Student: Which surface of the target does this nanobody cover?

Tutor: A helical face with a hydrophobic patch flanked by polar and charged side chains. The target is an RNA polymerase sigma-70 region 2 domain-containing protein from a termite gut metagenome. Structures and outcomes here are computed rather than measured, with each effect drawn from a comparison of predicted interfaces.

Student: The target sequence is: MNKPVEQNNIAKLIAEYQPRLKAFIRQRVSNKEDVEDILQDVFYQLIKAAENTLNPIEQVTAWLYKVTRNTTYQSWNNKT

The starting nanobody, numbered sequentially and not by an antibody scheme, is: EVQLVESGGGLVQAGGSLRLSCVASGIDSGLKDVAWYRQPPGNERDWVATIIKDILFYADSVKGRFTVSRDNAKNTLYLQMNSLEPEDTATYYCWDYVRDIWGQGTLVTVSS

Structure prediction before any mutation:
Amino acid sequence: MNKPVEQNNIAKLIAEYQPRLKAFIRQRVSNKEDVEDILQDVFYQLIKAAENTLNPIEQVTAWLYKVTRNTTYQSWNNKT
Amino acid sequence: EVQLVESGGGLVQAGGSLRLSCVASGIDSGLKDVAWYRQPPGNERDWVATIIKDILFYADSVKGRFTVSRDNAKNTLYLQMNSLEPEDTATYYCWDYVRDIWGQGTLVTVSS
């Protein structure tokens, strides 16, 4: 098993998905700081999940959007 | 306007050390979500290290030699580079990946 946090895998995922996930969040959240906080939480969860294994890109994409939806929803509820 | 400025680059002998700085201006919340990248001459950008919240990650090629630290009062992130090798020669960038802001880079040259 390769190391879970191999050199460029996590960094490549962050670079690839940062603009896509940010756009997804902004469709639901207008406050800039809230968007940034949600995106930080998503990437934090990616890093924690990746410490053990690397997933195929297809699984990682679906996983990232699922986590992003859930994190966005939780952030909205916490403000209510 | 948020800006990132790297500094501390220069010419150093193999085995030497340098400390790079990435200073943020135009925002009070600081540098919470930053990655260091480097671009060797004529090559693609390579990831070096990332800080998110209090967790630090390093590329295998720099682990044990490079250390990231943060001074929140100065909105500054540091990259301490020890045991430098010629392969570490590159322009080093900091990237606020949440805000999608890159610095302009600082050149590090490691001579044999």

What does the binder mutation V98I, in CDR3, do?

Tutor: Computed binding goes up, and this candidate becomes the current lead. Val98 rests against the target's Glu36 and Gln40. Ile98 also reaches Leu39 and Phe43, and its backbone hydrogen-bonds to the target's Gln18 and Lys22. The extra carbon probably fills hydrophobic space that valine leaves open.

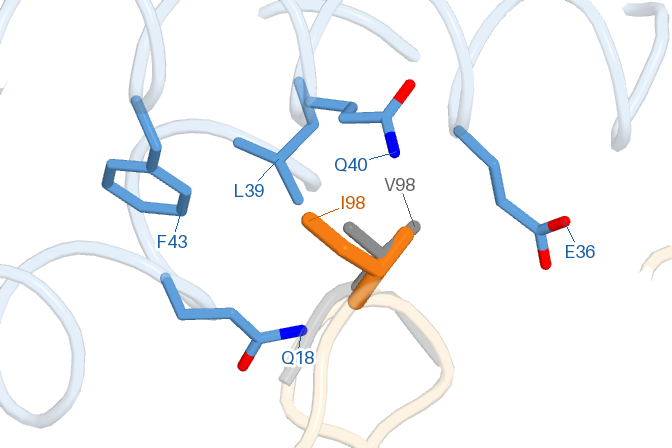
V98I is shown near Gln18, Glu36, Leu39, Gln40 and Phe43, with the old side chain gray, the new one orange and target residues blue. Here and below, any dashes link polar atoms that lie close in one sampled model; the description keeps to bonds found in a majority of the models.

Student: What about F57P in CDR2 together with I98W?

Tutor: The pair ranks far worse than the current lead. Phe57 lies against the target's Gln7, Ile10 and Ile47, but the candidate cannot be placed reliably, so its contacts are unknown. Proline may distort the backbone and tryptophan may be too bulky; either could be responsible.

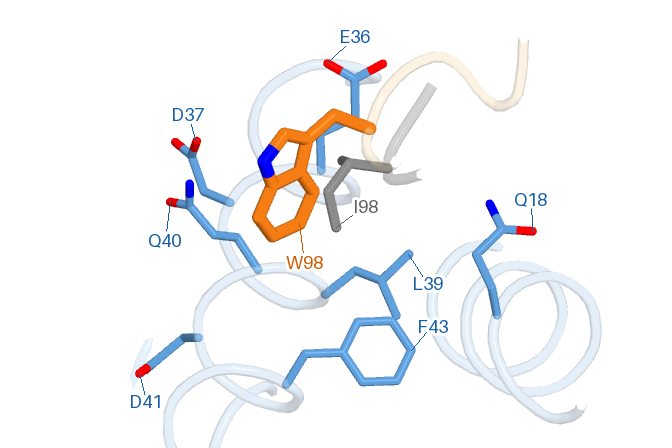
I98W is laid onto the earlier design's pose, near target residues including Glu36, Leu39, Gln40 and Phe43.

Student: And R99N, in CDR3?

Tutor: It is predicted to impair binding severely. Arg99 only grazes the target's Lys22 and Glu36, and with asparagine the binder's placement is uncertain. Losing a positive charge near Glu36 might matter, but such faint contacts don't explain so large a drop.

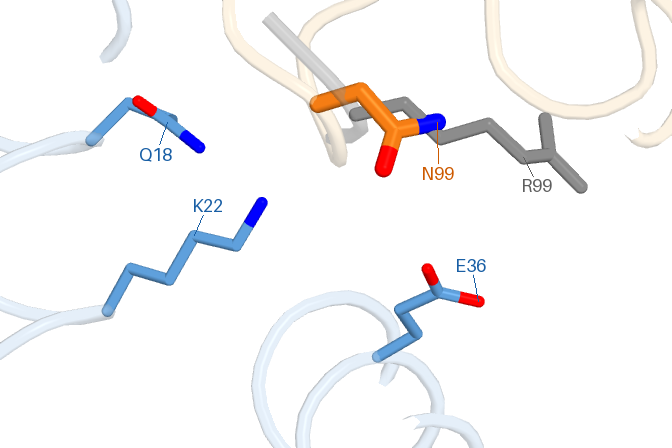
R99N appears with the target's Gln18, Lys22 and Glu36.

Student: How does Y58W in CDR2 fare?

Tutor: It ranks about the same, so the current lead stays. Tyr58 brushes the target's Asn8, while tryptophan brushes Gln7, which the binder's framework Trp47 now also contacts. A larger ring seems to have little to gain at this edge.

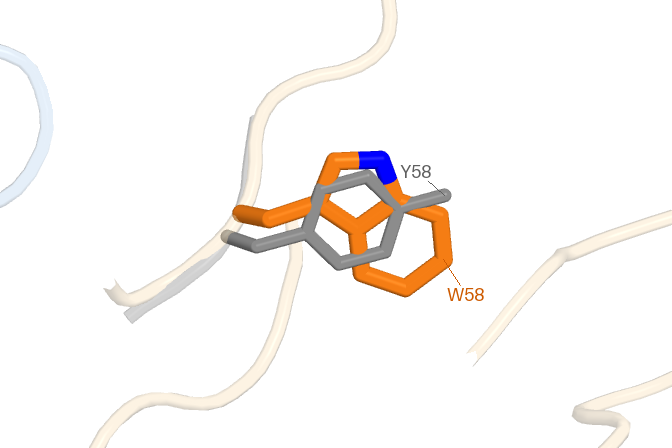
Y58W is shown with no target residue close enough to draw.

Student: What happens with Y97E in CDR3?

Tutor: Computed binding goes down sharply. Tyr97 sets its ring against the target's Ile14 and Phe43, with a backbone hydrogen bond to Gln18. The glutamate candidate has no dependable modelled position. Burying a charge against those hydrophobic residues is likely to be costly.

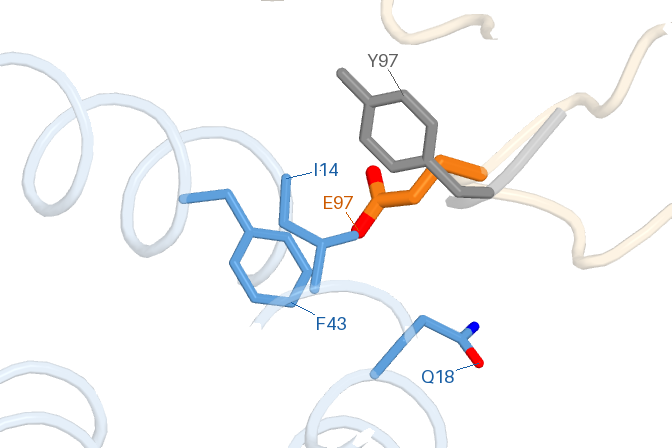
Y97E is overlaid on the earlier design's pose, beside the target's Ile14, Gln18 and Phe43.

Student: And I55G, in CDR2?

Tutor: That candidate comes out far behind in the prediction. Ile55 leans on the target's Tyr44 and Ile47, and no trustworthy arrangement emerges with glycine. Removing the side chain presumably gives up hydrophobic contact, and may loosen the loop too.

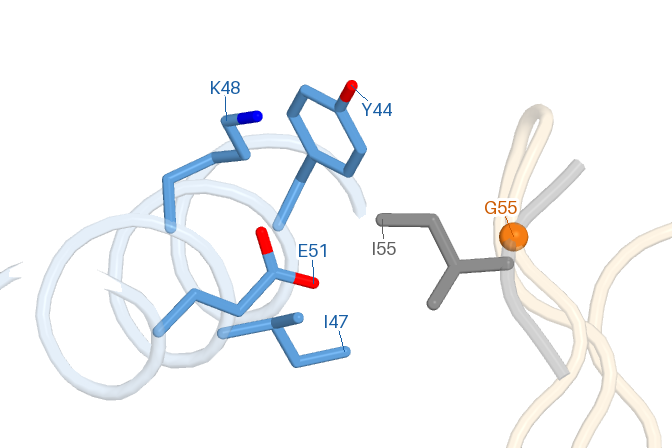
I55G is drawn with the target's Tyr44, Ile47, Lys48 and Glu51.

Student: Suppose K53R in CDR2 is combined with I98V?

Tutor: Computed binding is essentially unchanged, and neither mutation is kept. Arg53 retains lysine's contacts with the target's Gln40 and Tyr44, adding a hydrogen bond to Gln40 and a salt bridge to Asp41. Val98 keeps the backbone hydrogen bonds but loses the target's Leu39 and Phe43. A gain at 53 may be cancelling a loss at 98.

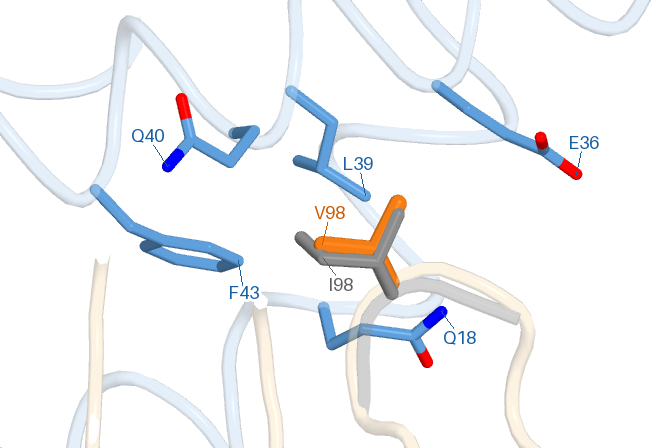
I98V is shown among the target's Gln18, Glu36, Leu39, Gln40 and Phe43.

Student: What does Y97F do?

Tutor: It is predicted to improve binding, and joins Ile98 in the current lead. Like tyrosine, Phe97 meets the target's Ile14 and Phe43 and bonds to Gln18 through its backbone. The contacts therefore don't explain the gain, though a hydrophobic patch may suit a ring without a hydroxyl.

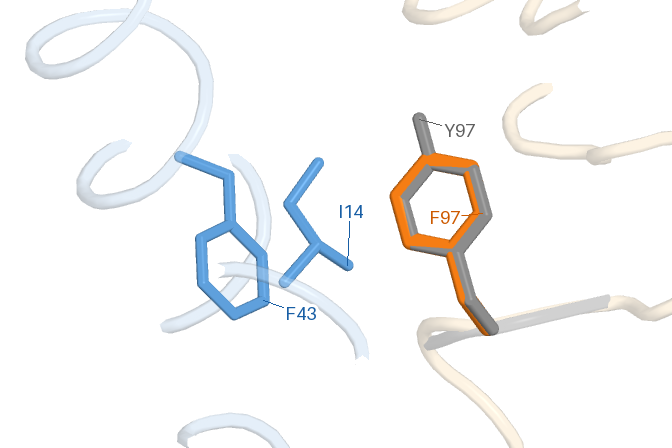
Y97F appears beside the target's Ile14 and Phe43.

Student: How about F57D?

Tutor: It ranks far lower. The ring's contacts with the target's Gln7, Ile10 and Ile47 give way to a hydrogen bond from aspartate to Gln7. The binder's Ile98 also loses its hold on the target's Lys22 and Phe43. A small charged group probably cannot cover those isoleucines, and the binder may shift as a result.

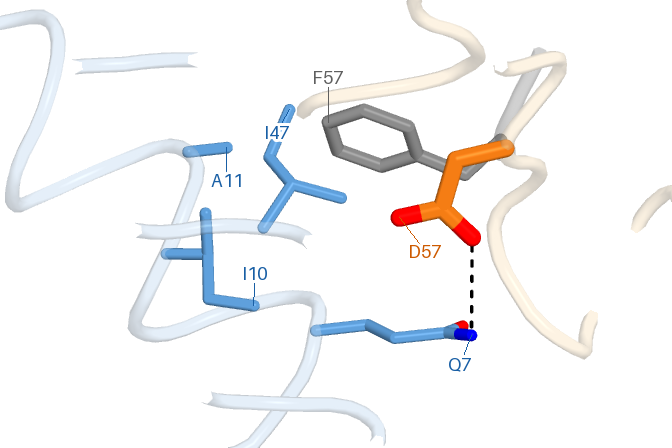
F57D is drawn with the target's Gln7, Ile10, Ala11 and Ile47.

Student: And Y58K?

Tutor: This candidate ranks worse. Tyr58 skims the target's Gln7 in the current lead, and lysine skims Asn8, which explains little. The backbone hydrogen bond from the binder's Ile98 to the target's Lys22 disappears, so the effect may be indirect.

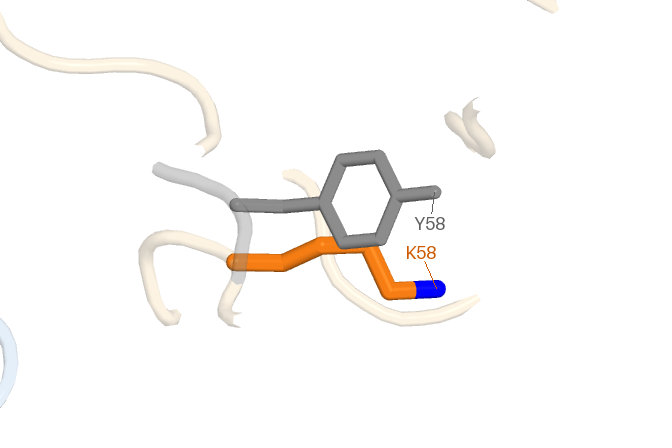
Y58K is pictured without target residues, as none lies near enough.

Student: What comes of R99G?

Tutor: Computed binding goes down. Arginine and glycine both make only marginal contact with the target's Lys22 and Glu36, leaving the cause unclear. Since asparagine also falls behind, arginine may contribute through its charge or by supporting the loop's shape.

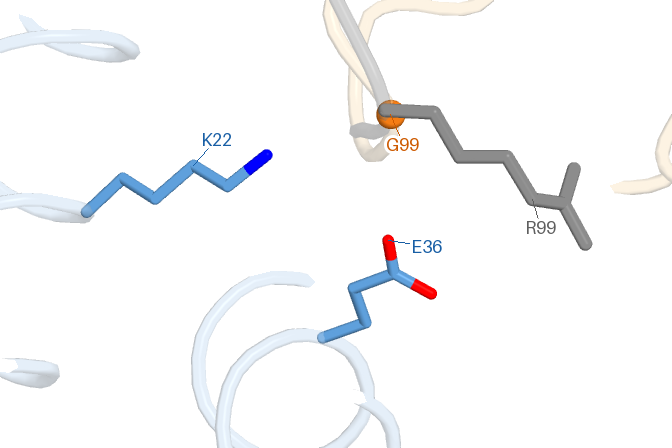
R99G is shown near the target's Lys22 and Glu36.

Student: What about D28T in CDR1 along with F97V?

Tutor: The pair comes out ahead in the prediction, and both enter the current lead. Neither aspartate nor threonine at 28 contacts the target consistently. Val97 keeps the target's Phe43 and the backbone bond to Gln18 but gives up Ile14. Elsewhere, the binder's Trp95 gains contact with Gln18, and its Ile52 loses Phe43. These shifts offer no clear explanation, and neither mutation can be credited alone.

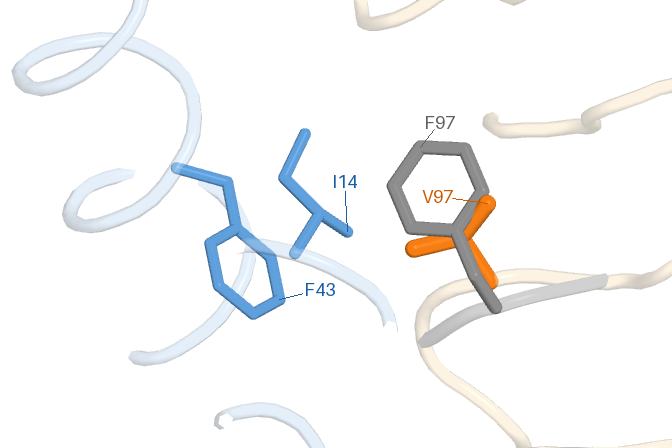
F97V appears with the target's Ile14 and Phe43.

Student: How does I98R compare?

Tutor: It ranks lower. Arg98 forms a salt bridge with the target's Asp37 and keeps Gln18, Glu36 and Gln40, but loses Leu39, Phe43 and the backbone bond to Lys22. The new charge pair apparently doesn't repay the loss of isoleucine's hydrophobic fit.

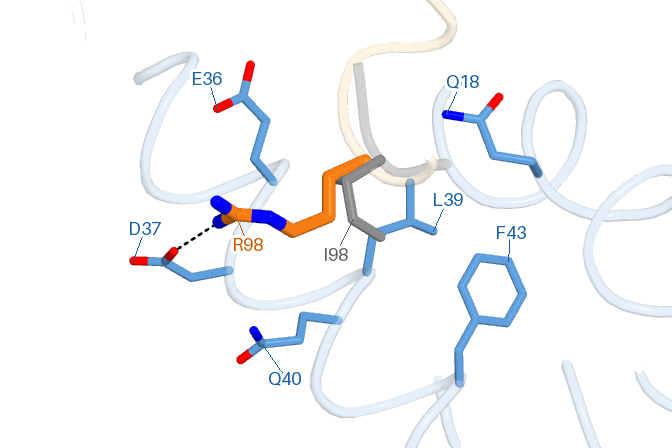
I98R is drawn among the target's Gln18, Glu36, Asp37, Leu39, Gln40 and Phe43.

Student: And F57L with V97F?

Tutor: They come out about level in the prediction, so the current lead stands. Leu57 holds the target's Ile10 and Ile47 but not Gln7, while Phe97 regains Ile14. The binder's Ile52 trades Ile47 for Gln40, Phe43 and Tyr44, its Lys63 loses a hydrogen bond to Gln7, and its Trp95 leaves Gln18. Leucine may preserve the hydrophobic cover needed at 57, though its effect isn't isolated.

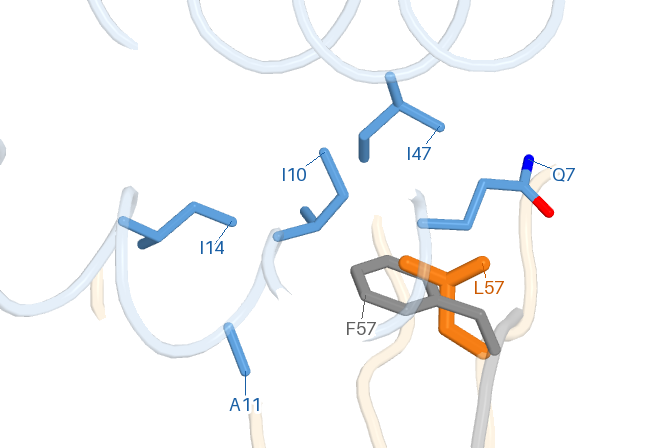
F57L is shown beside the target's Gln7, Ile10, Ala11, Ile14 and Ile47.

Student: What is the effect of K53G?

Tutor: It is predicted to impair binding. Lys53 lies along the target's Gln40 and Tyr44, whereas glycine scarcely reaches Gln40. A long side chain seems useful here, consistent with arginine keeping both contacts.

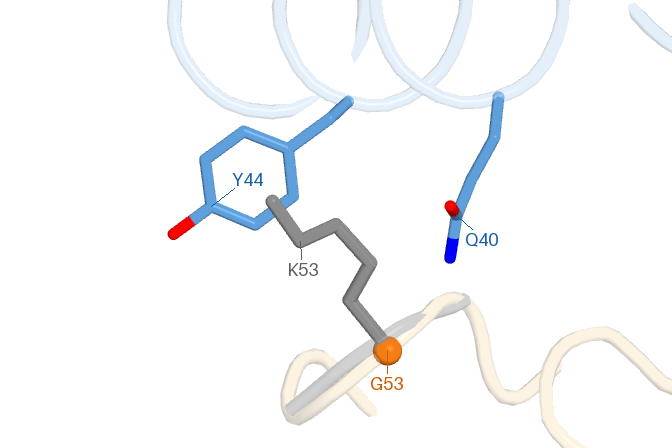
K53G appears next to the target's Gln40 and Tyr44.

Student: And Y58S?

Tutor: The ranking hardly moves, and the mutation isn't carried forward. Tyrosine's glancing contact with the target's Asn8 becomes an equally light one between serine and Gln7. The ring appears dispensable.

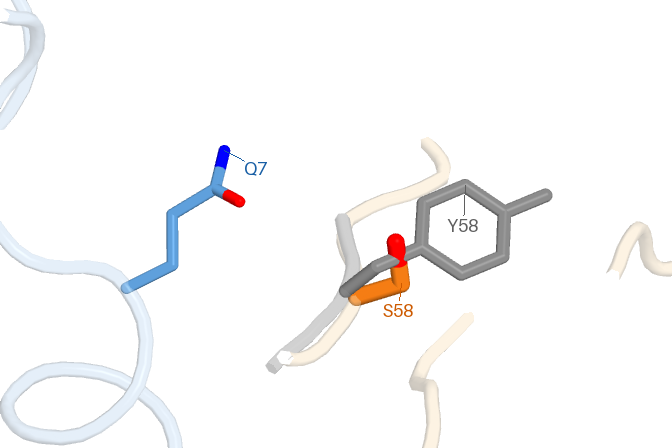
Y58S is drawn with the target's Gln7.

Student: Which design ranks highest overall?

Tutor: The one carrying D28T, Y97V and V98I relative to the start. It ranks far better than the starting nanobody, and its interface is predicted with moderate confidence. Its sequence is: EVQLVESGGGLVQAGGSLRLSCVASGITSGLKDVAWYRQPPGNERDWVATIIKDILFYADSVKGRFTVSRDNAKNTLYLQMNSLEPEDTATYYCWDVIRDIWGQGTLVTVSS

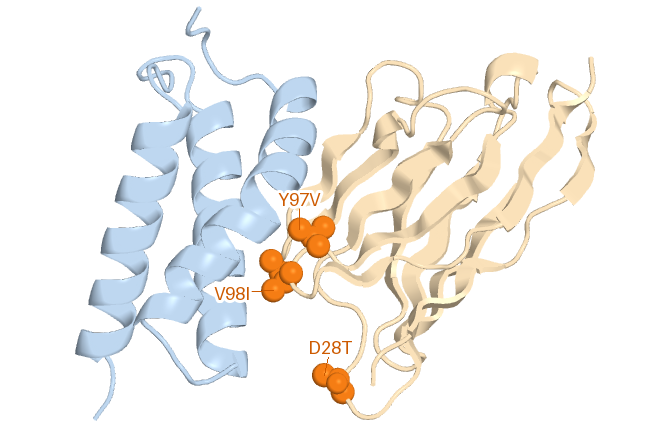
The whole final complex shows the target in pale blue and the binder in pale orange, with side chains that differ from the start as orange spheres.

Student: So what does this target want from a binder?

Tutor: The predictions favor hydrophobic cover from CDR3 and CDR2. In CDR3, that means isoleucine at 98, reaching the target's Leu39 and Phe43, and a nonpolar residue such as valine or phenylalanine at 97. The backbone there hydrogen-bonds to the target's Gln18 and Lys22. In CDR2, they favor Ile55 against the target's Tyr44 and Ile47, phenylalanine or perhaps leucine at 57 against Ile10 and Ile47, and a long side chain, lysine or possibly arginine, at 53.

They also favor keeping the binder's Arg99 despite its slight contacts. Its Asp33, Trp47, Ile52 and Trp95 contact the target too, but no candidate tests them. Position 58 tolerates tryptophan or serine, though lysine ranks lower. The changes to avoid are acidic residues at 57 or 97, arginine at 98, glycine at 53 or 55, and the combination of Pro57 with Trp98.